# Engineering an antibody Fv against a DUF3253 protein

The target is a small DUF3253 domain-containing protein from an unclassified *Salinisphaera*, and the binder is an antibody Fv.

Target sequence: MSRLEDADPIIAAIRRLTGSRGPDRTCCPSEVARRVAADDWRSAMSAVRAAAVTLACRGEIDICRGGLTLDPEAPLRGPIRLRRRGC

Starting Fv: VH: QVQLQESGPGLVKPSETLSLTCAVSGYSIDGDYLWGWIRQPPGKGLEWIGSIDDDGSTDYNPSLKSRVTISVDTSKNQFSLKLSSVTAADTAVYYCAGENDDRDRNQNWGQGTLVTVSS VL: QSVLTQPPSVSAAPGQKVTISCSGSSSKLEKAKVSWYQQLPGTAPKKLIYDTKPPKSGIPDRFSGSKSGTSATLGITGLQTGDEADYYCGTHDEDQALVFGGGTKLEIK

Folding the sequences together gives this model.
């Protein structure tokens, strides 16, 4: 199957950061944005959140707030965290 | 070591806006902390008011949402609370707090500041 | 709109064990992590326990957390007079609001 999302630097950064943190820790979207856009990271935030939703809908990561896993198909408002899905 | 300190008027008149700031030292407010406000009416329990992250995303207690604004001032390393249209029911000790999401979820609280709503 | 219910008070003698319960809806509590906070008289709250994990450095291991169904429990063994405080549970709900329980006053008699 063709998978072009691996070339997307935002998707790659989410996978690297959540992968390095493991299933017991999280990262925030701004950490991803800083890796791909450095000082211009705020401009990347909407794209980072959209990529996170894509990966969560595919079952690769969880989107959380506190210890609660959020539904990625529901509207996501406010602060979120990203976590590698366990196992 | 991250330290937080609330400041602002201790007395606010009914119908006016309660305004507090939290000065953060020992960590950049632009870091990966979640910054928040909690209050405690005298002799009562804790009530979460709302939170803001480093990208400016906010989440507010639904019971207060229509009256609350939380914002960040990165140049001063501070975040703030505005609560509009106050009544005596808003009299409380107000705490600012910060939390980063590692395995044990480090959390830091200010000492708290009493705000009294009275004419 | 979640409600977390705690007993208003509990009491025990020094050296004894006490548990403090925190009850909510099963779907929310089962999916969420519950934290426990200690508030000593005249001070800001302090987080003691995250979910069921061992207490972090600086918190005595006589504090513990457990969770079963719709209930979470803070356990305190070897009670000391310095443990006299208010204890709160807290969690996120499906509406994304942070919710605290009503608090439990622990009296050491």

The site is rich in arginine. Its helices present Ser30, Glu31, Arg34, Trp41, Arg42, Met45 and Arg49, its strands carry Arg65 and Arg81, and its loops include Arg25, Gly66 to Leu70, and Arg77 to Pro79.

Binder residues are labeled VH or VL and numbered sequentially along each chain, without an antibody numbering scheme. Unlabeled residues belong to the target. Each variant is built on and compared with the reference, the best design so far. All structures and effects on binding are computed estimates, and none has been measured.

## VH Arg105Ser with VL Lys31Ser

This variant is computed to be unfavorable. VH position 105 has no stable contact with either side chain. VL Lys31 grazes Gly67 and Leu68, whereas serine reaches only Leu68. VL Asp95 also loses a backbone hydrogen bond to Arg77, but these small changes offer no clear explanation.

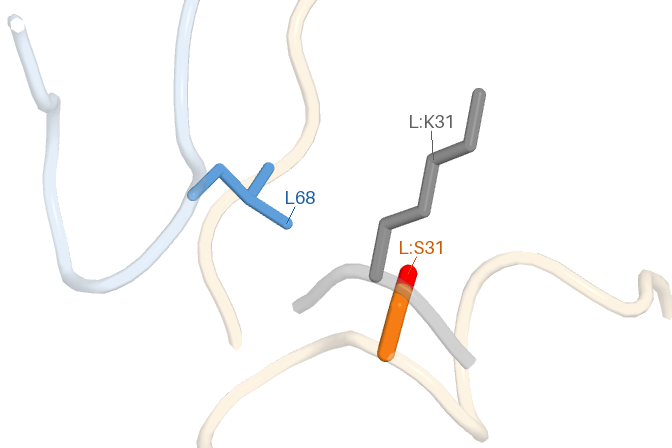
VL Lys31Ser near Leu68, with the old side chain gray, the new one orange and target residues blue. The close-ups each come from a single predicted structure, whose polar contacts are dashed; a bond that most other predictions lack is treated as absent in the text.

## VH Asp32Ser with VL Ala32Ser

The predicted effect is positive, and both mutations enter the reference. VH Asp32 lies near the similarly charged Glu31; neutral serine rests against it, presumably relieving repulsion. VL Ser32 meets Leu68 more fully than alanine does, and VL Lys33 gains a backbone-to-backbone hydrogen bond with Gly67. Either mutation could be responsible. The bond from VL Asp95 to Arg77 disappears here too, so it seems dispensable.

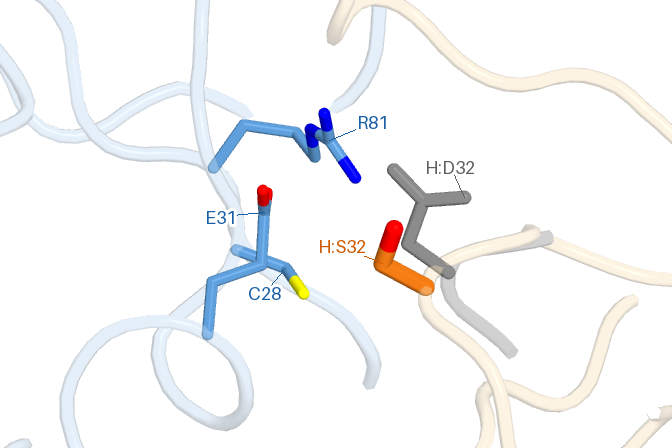
VH Asp32Ser with Cys28, Glu31 and Arg81.

## VH Asp54Gln/Asp102Leu

The calculation strongly disfavors this pair. VH Asp54, in CDR-H2, hydrogen-bonds to Ser30 and forms a salt bridge with Arg34. Glutamine, longer and uncharged, keeps neither interaction. Leucine at VH 102 gives up backbone hydrogen bonds to Arg21 and Arg25. These losses probably outweigh a new hydrogen bond from VL Gln96 to Arg65.

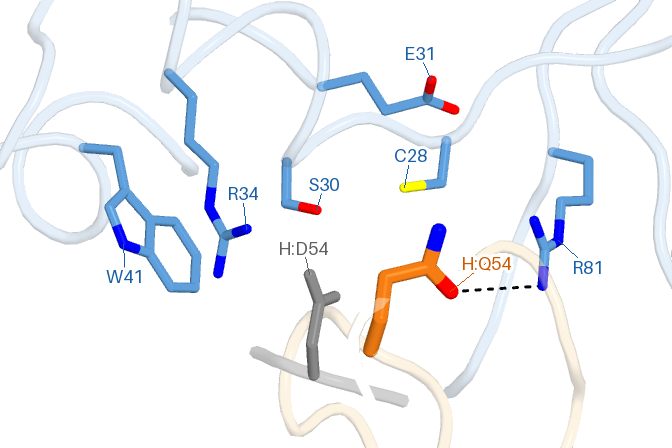
VH Asp54Gln among Cys28, Ser30, Glu31, Arg34, Trp41 and Arg81.

## VH Arg103Ser with VL Glu94Leu

This variant is inferior by the score. VH Arg103 only brushes Arg25, and serine has no lasting contact. At VL 94, both side chains skim Leu68. The contacts do not account for the decline.

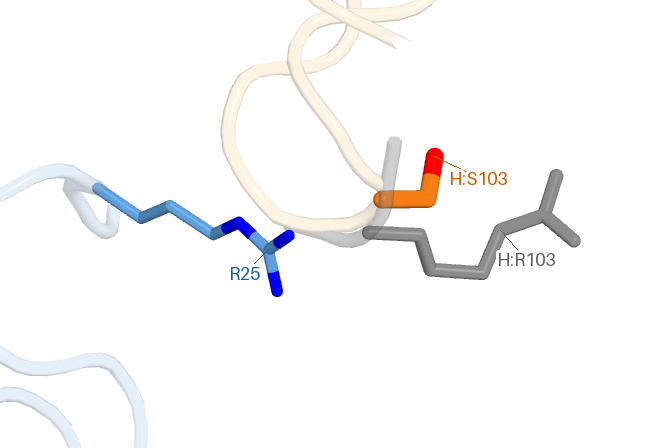
VH Arg103Ser near Arg25.

## VH Asp55Ser

This mutation is predicted to improve binding and is carried forward. Serine keeps the aspartate's packing against Trp41 and Met45 but loses its salt bridge with Arg49, while VH Asp54 gains a backbone hydrogen bond to Arg42. A carboxylate is costly to strip of water, so a small neutral residue may suit this hydrophobic patch better, even at the price of an ion pair.

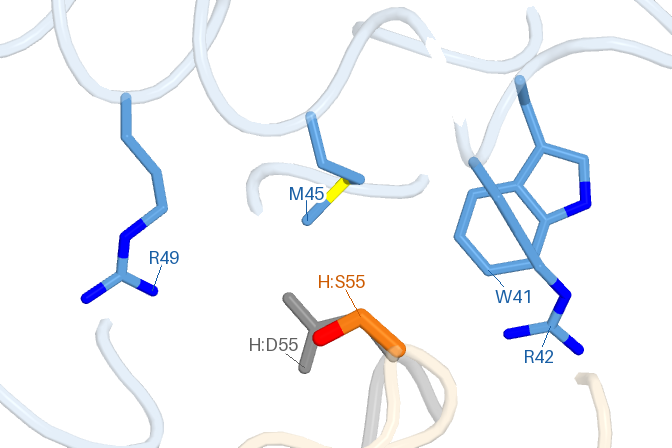
VH Asp55Ser beside Trp41, Arg42, Met45 and Arg49.

## VH Asp30Asn/Gly31Val/Asp59Arg with VL Lys31Ser

The predicted effect is strongly negative. The variant cannot be placed reliably on the target, so its contacts are unknown. In the reference, VH Asp30 pairs with Arg42 and VH Asp59 with Arg65. Neutralizing one charge and reversing the other is a plausible cause, although the accompanying mutations may contribute.

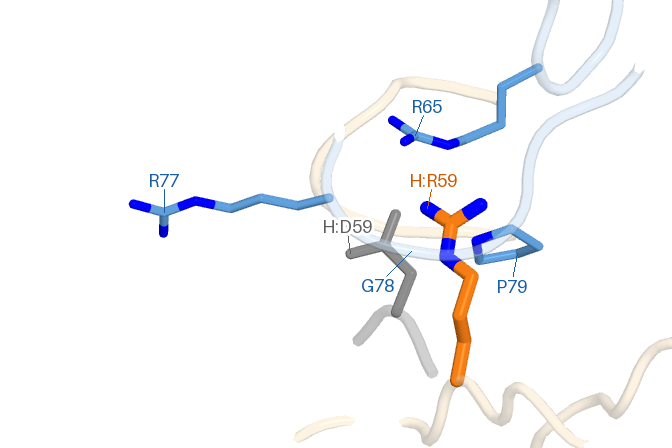
VH Asp59Arg with Arg65, Arg77, Gly78 and Pro79.

## VH Ser32Asp/Asp54Lys/Ser57Trp/Asp102Glu

Together these mutations are predicted to impair binding. VH Lys54 pairs with Glu31 but abandons Ser30, Arg34 and Arg42. Restored VH Asp32 bridges to Arg81, yet again sits near the negative Glu31. VH Trp57 reaches Met45 and Arg49, and VH Glu102 grazes Thr26. VH Asp30 also loses its bonds to Arg34 and Arg42. The new contacts apparently cannot replace the original network along the helices.

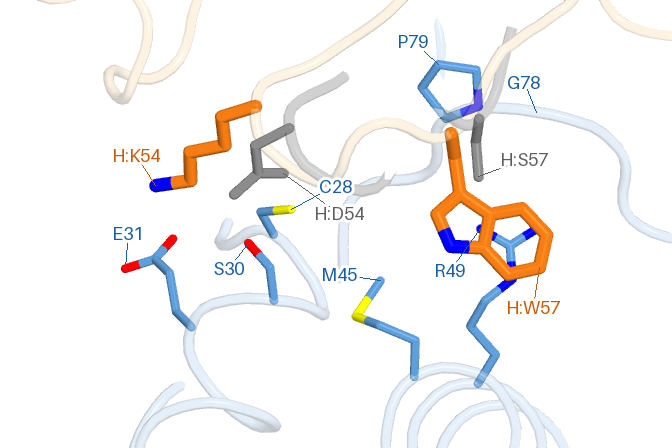
VH Asp54Lys/Ser57Trp with Cys28, Ser30, Glu31, Met45, Arg49, Gly78 and Pro79.

## VH Thr58Ile/Asp102Gln with VL Ser32Arg/Lys33Pro

This combination is disfavored by the calculation. Proline has no amide hydrogen to donate, and VL Pro33 loses the backbone bond to Gly67, though it still lies against that loop. VL Arg32 meets Leu68 less well than serine does, and both VH replacements make only glancing contact. A poorer fit between CDR-L1 and the target loop may explain the result.

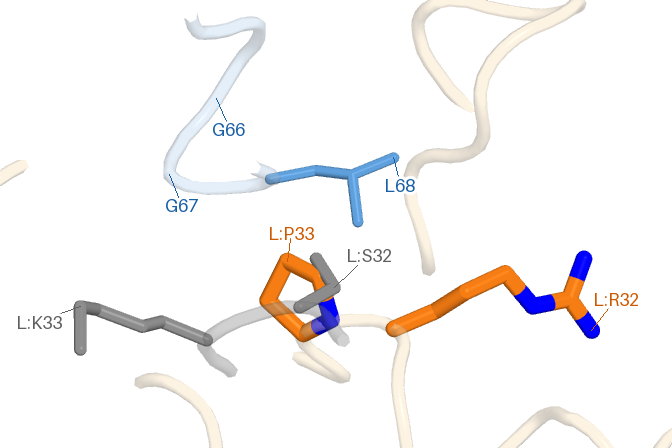
VL Ser32Arg/Lys33Pro beside Gly66, Gly67 and Leu68.

## VH Asp102Glu

The computed effect is essentially neutral, and the reference stands. Aspartate has no persistent contact in this reference, and glutamate, with the same charge, just reaches Arg81. VH Asp101 gains a hydrogen bond to Thr26 while VH Ser55 loses contact with Met45, changes that may offset each other.

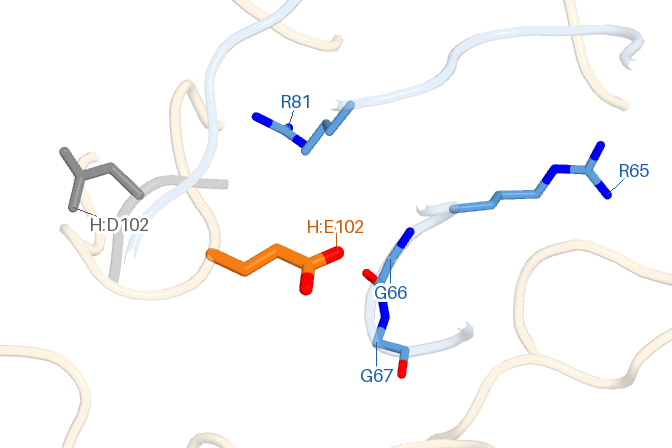
VH Asp102Glu with Arg65, Gly66, Gly67 and Arg81, the old binder overlaid on the new pose.

## VH Asp102Phe/Asp104Tyr

The aromatic pair is computed to be unfavorable. VH Phe102 lies against Arg21, and VH Tyr104 brushes Asp24 and Arg25. Neither aspartate has a stable partner in the reference, so lost contacts do not explain this. Their charge may offer longer-range attraction to the basic surface.

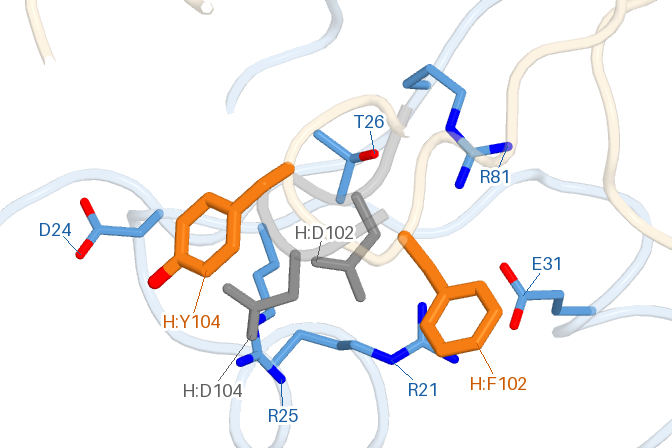
VH Asp102Phe/Asp104Tyr with Arg21, Asp24, Arg25, Thr26, Glu31 and Arg81.

## VH Leu34Ile/Asp53Gly/Asp101Glu with VL His92Leu

By the score this variant is far inferior, and its binding mode is unresolved. All the replaced residues touch the target in the reference: VH Leu34 and VH Asp53 at Pro79, VH Asp101 at Arg81, and VL His92 at Arg65, Gly66 and Leu68. Reshaping so much of the interface may spoil the fit, but no single mutation can be blamed.

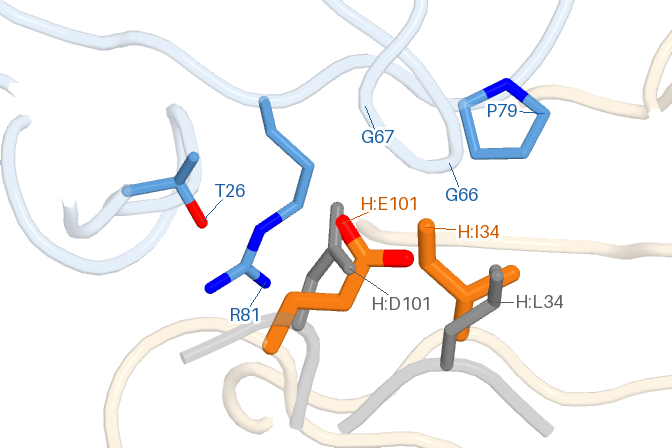
VH Leu34Ile/Asp101Glu with Thr26, Gly66, Gly67, Pro79 and Arg81.

## VH Thr58Ala/Asp102Glu/Arg103Ser with VL His92Tyr

The calculation favors this variant, which becomes the reference. VL Tyr92 covers Arg65, Gly66 and Leu68 as histidine does, perhaps more effectively with its larger ring. VH Glu102 now meets Thr26 and pairs with Arg83. VH Ala58 and VH Ser103 contribute little directly, while VH Ser57 gains a hydrogen bond to the Gly78 backbone. Since VH Asp102Glu alone is neutral, the gain presumably needs at least one of the other mutations.

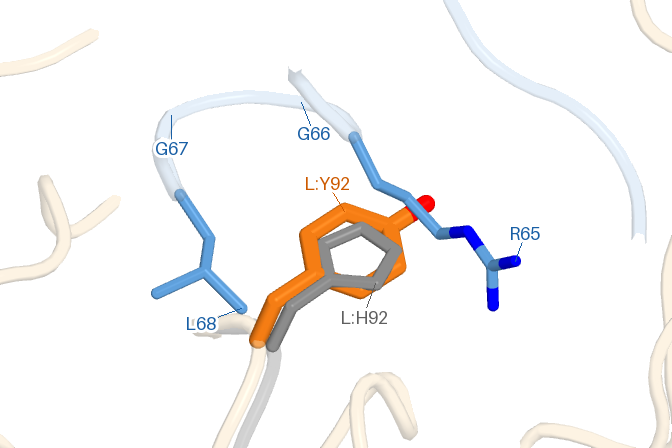
VL His92Tyr against Arg65, Gly66, Gly67 and Leu68.

## VH Asp53Tyr/Glu102Ser

This pair is predicted to impair binding severely, and no dependable complex emerges. Tyrosine may be too bulky where VH Asp53 meets Pro79, and serine cannot maintain the salt bridge from VH Glu102 to Arg83. Either change could matter.

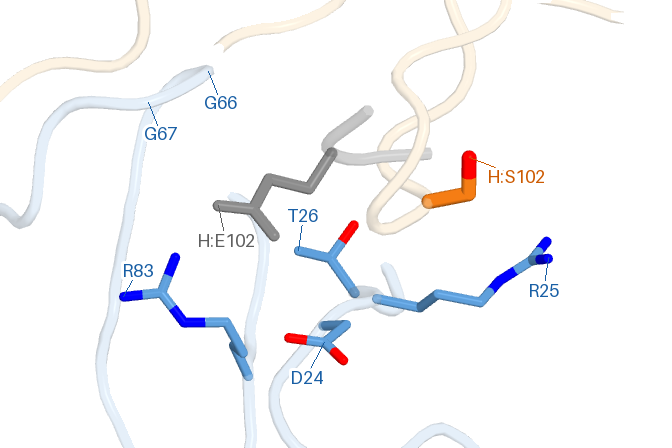
VH Glu102Ser with Asp24, Arg25, Thr26, Gly66, Gly67 and Arg83, the variant overlaid on the earlier pose.

## VH Leu34Pro with VL Glu94Leu

These mutations are computed to be favorable, and both are kept. VH Pro34 preserves the packing against Pro79 and may stiffen CDR-H1. VL Leu94 lightly touches Leu68, where glutamate has no regular contact. Hydrogen bonds appear from VH Ser51 to Arg65 and from framework VH Thr74 to Arg42, while VH Asp30 loses its bridge to Arg42. The benefit may come from this wider rearrangement.

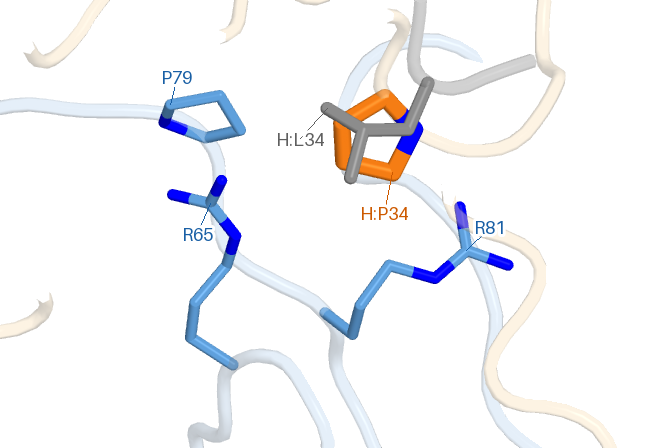
VH Leu34Pro with Arg65, Pro79 and Arg81.

## VH Asp54Glu/Gln107His with VL Tyr92His/Asp95Ser

Here the predicted effect is sharply negative. VH Glu54 keeps the hydrogen bond to Ser30 but loses the bridge to Arg34, suggesting that length matters as well as charge. VL His92 hydrogen-bonds to Arg65 but no longer covers Gly66. The other mutated positions have little or no contact. VH Glu102, paired with Arg25 in this reference, also loses that bridge.

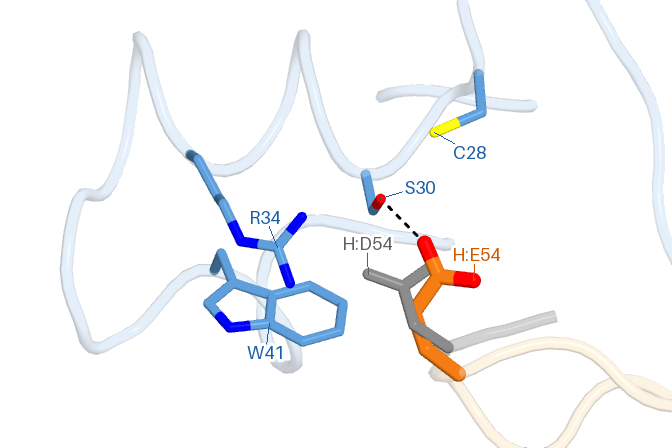
VH Asp54Glu with Cys28, Ser30, Arg34 and Trp41.

## VH Asp101Pro with VL Thr52Asn

This variant is heavily disfavored by the calculation. VH Asp101 rests on Gly66, whereas proline only skims Arg25. Salt bridges vanish from VH Glu99 to Arg65 and from VH Glu102 and VH Asp104 to Arg25. Because VL 52 has no sustained contact either way, distortion of CDR-H3 by proline is the likelier cause.

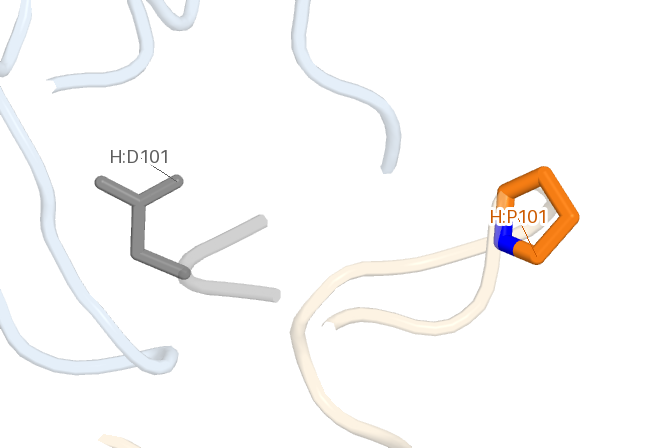
VH Asp101Pro, the old binder overlaid on the new pose, with no target residue close enough to draw.

## The resulting design

The best design combines VH Asp32Ser/Leu34Pro/Asp55Ser/Thr58Ala/Asp102Glu/Arg103Ser with VL Ala32Ser/His92Tyr/Glu94Leu. It is far superior to the start by the score, and its interface is modeled with confidence.

Final Fv: VH: QVQLQESGPGLVKPSETLSLTCAVSGYSIDGSYPWGWIRQPPGKGLEWIGSIDDSGSADYNPSLKSRVTISVDTSKNQFSLKLSSVTAADTAVYYCAGENDESDRNQNWGQGTLVTVSS VL: QSVLTQPPSVSAAPGQKVTISCSGSSSKLEKSKVSWYQQLPGTAPKKLIYDTKPPKSGIPDRFSGSKSGTSATLGITGLQTGDEADYYCGTYDLDQALVFGGGTKLEIK

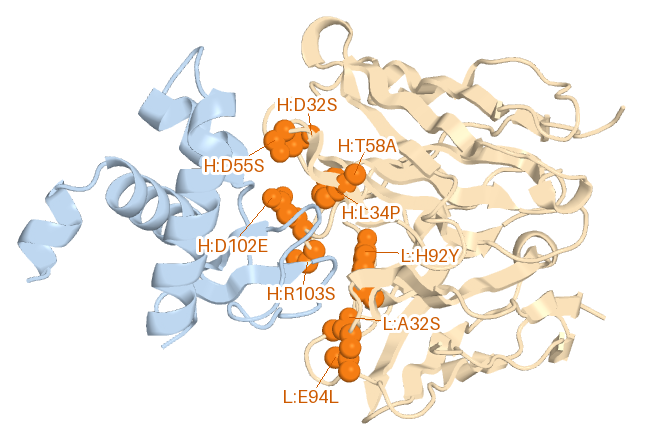
The final complex, with the target pale blue, the binder pale orange and side chains that differ from the start as orange spheres.

## What the target wants

The predictions favor carboxylates placed to meet the target's arginines: VH Asp30 and VH Asp54 at Arg34, VH Asp59 and VH Glu99 at Arg65, and VH Glu102 and VH Asp104 at Arg25. Aspartate appears especially suited to VH 54, where it also reaches Ser30. Every variant replacing it is disfavored, although each carries other mutations.

Acid is not favored everywhere. Small, neutral serine is preferred at VH 55, against Trp41 and Met45, and probably at VH 32, near Glu31. The loops appear to call for close packing, with VH Pro34 and VH Asp53 on Pro79, VL Ser32 and VL Lys33 along Gly67 and Leu68, and aromatic VL Tyr92 over Arg65, Gly66 and Leu68.

With the caution that combined mutations obscure individual effects, the predictions argue against positive charge at VH 54 or 59, replacing VH Asp53, exchanging CDR-H3 acids for hydrophobic residues, and proline at VH 101 or VL 33.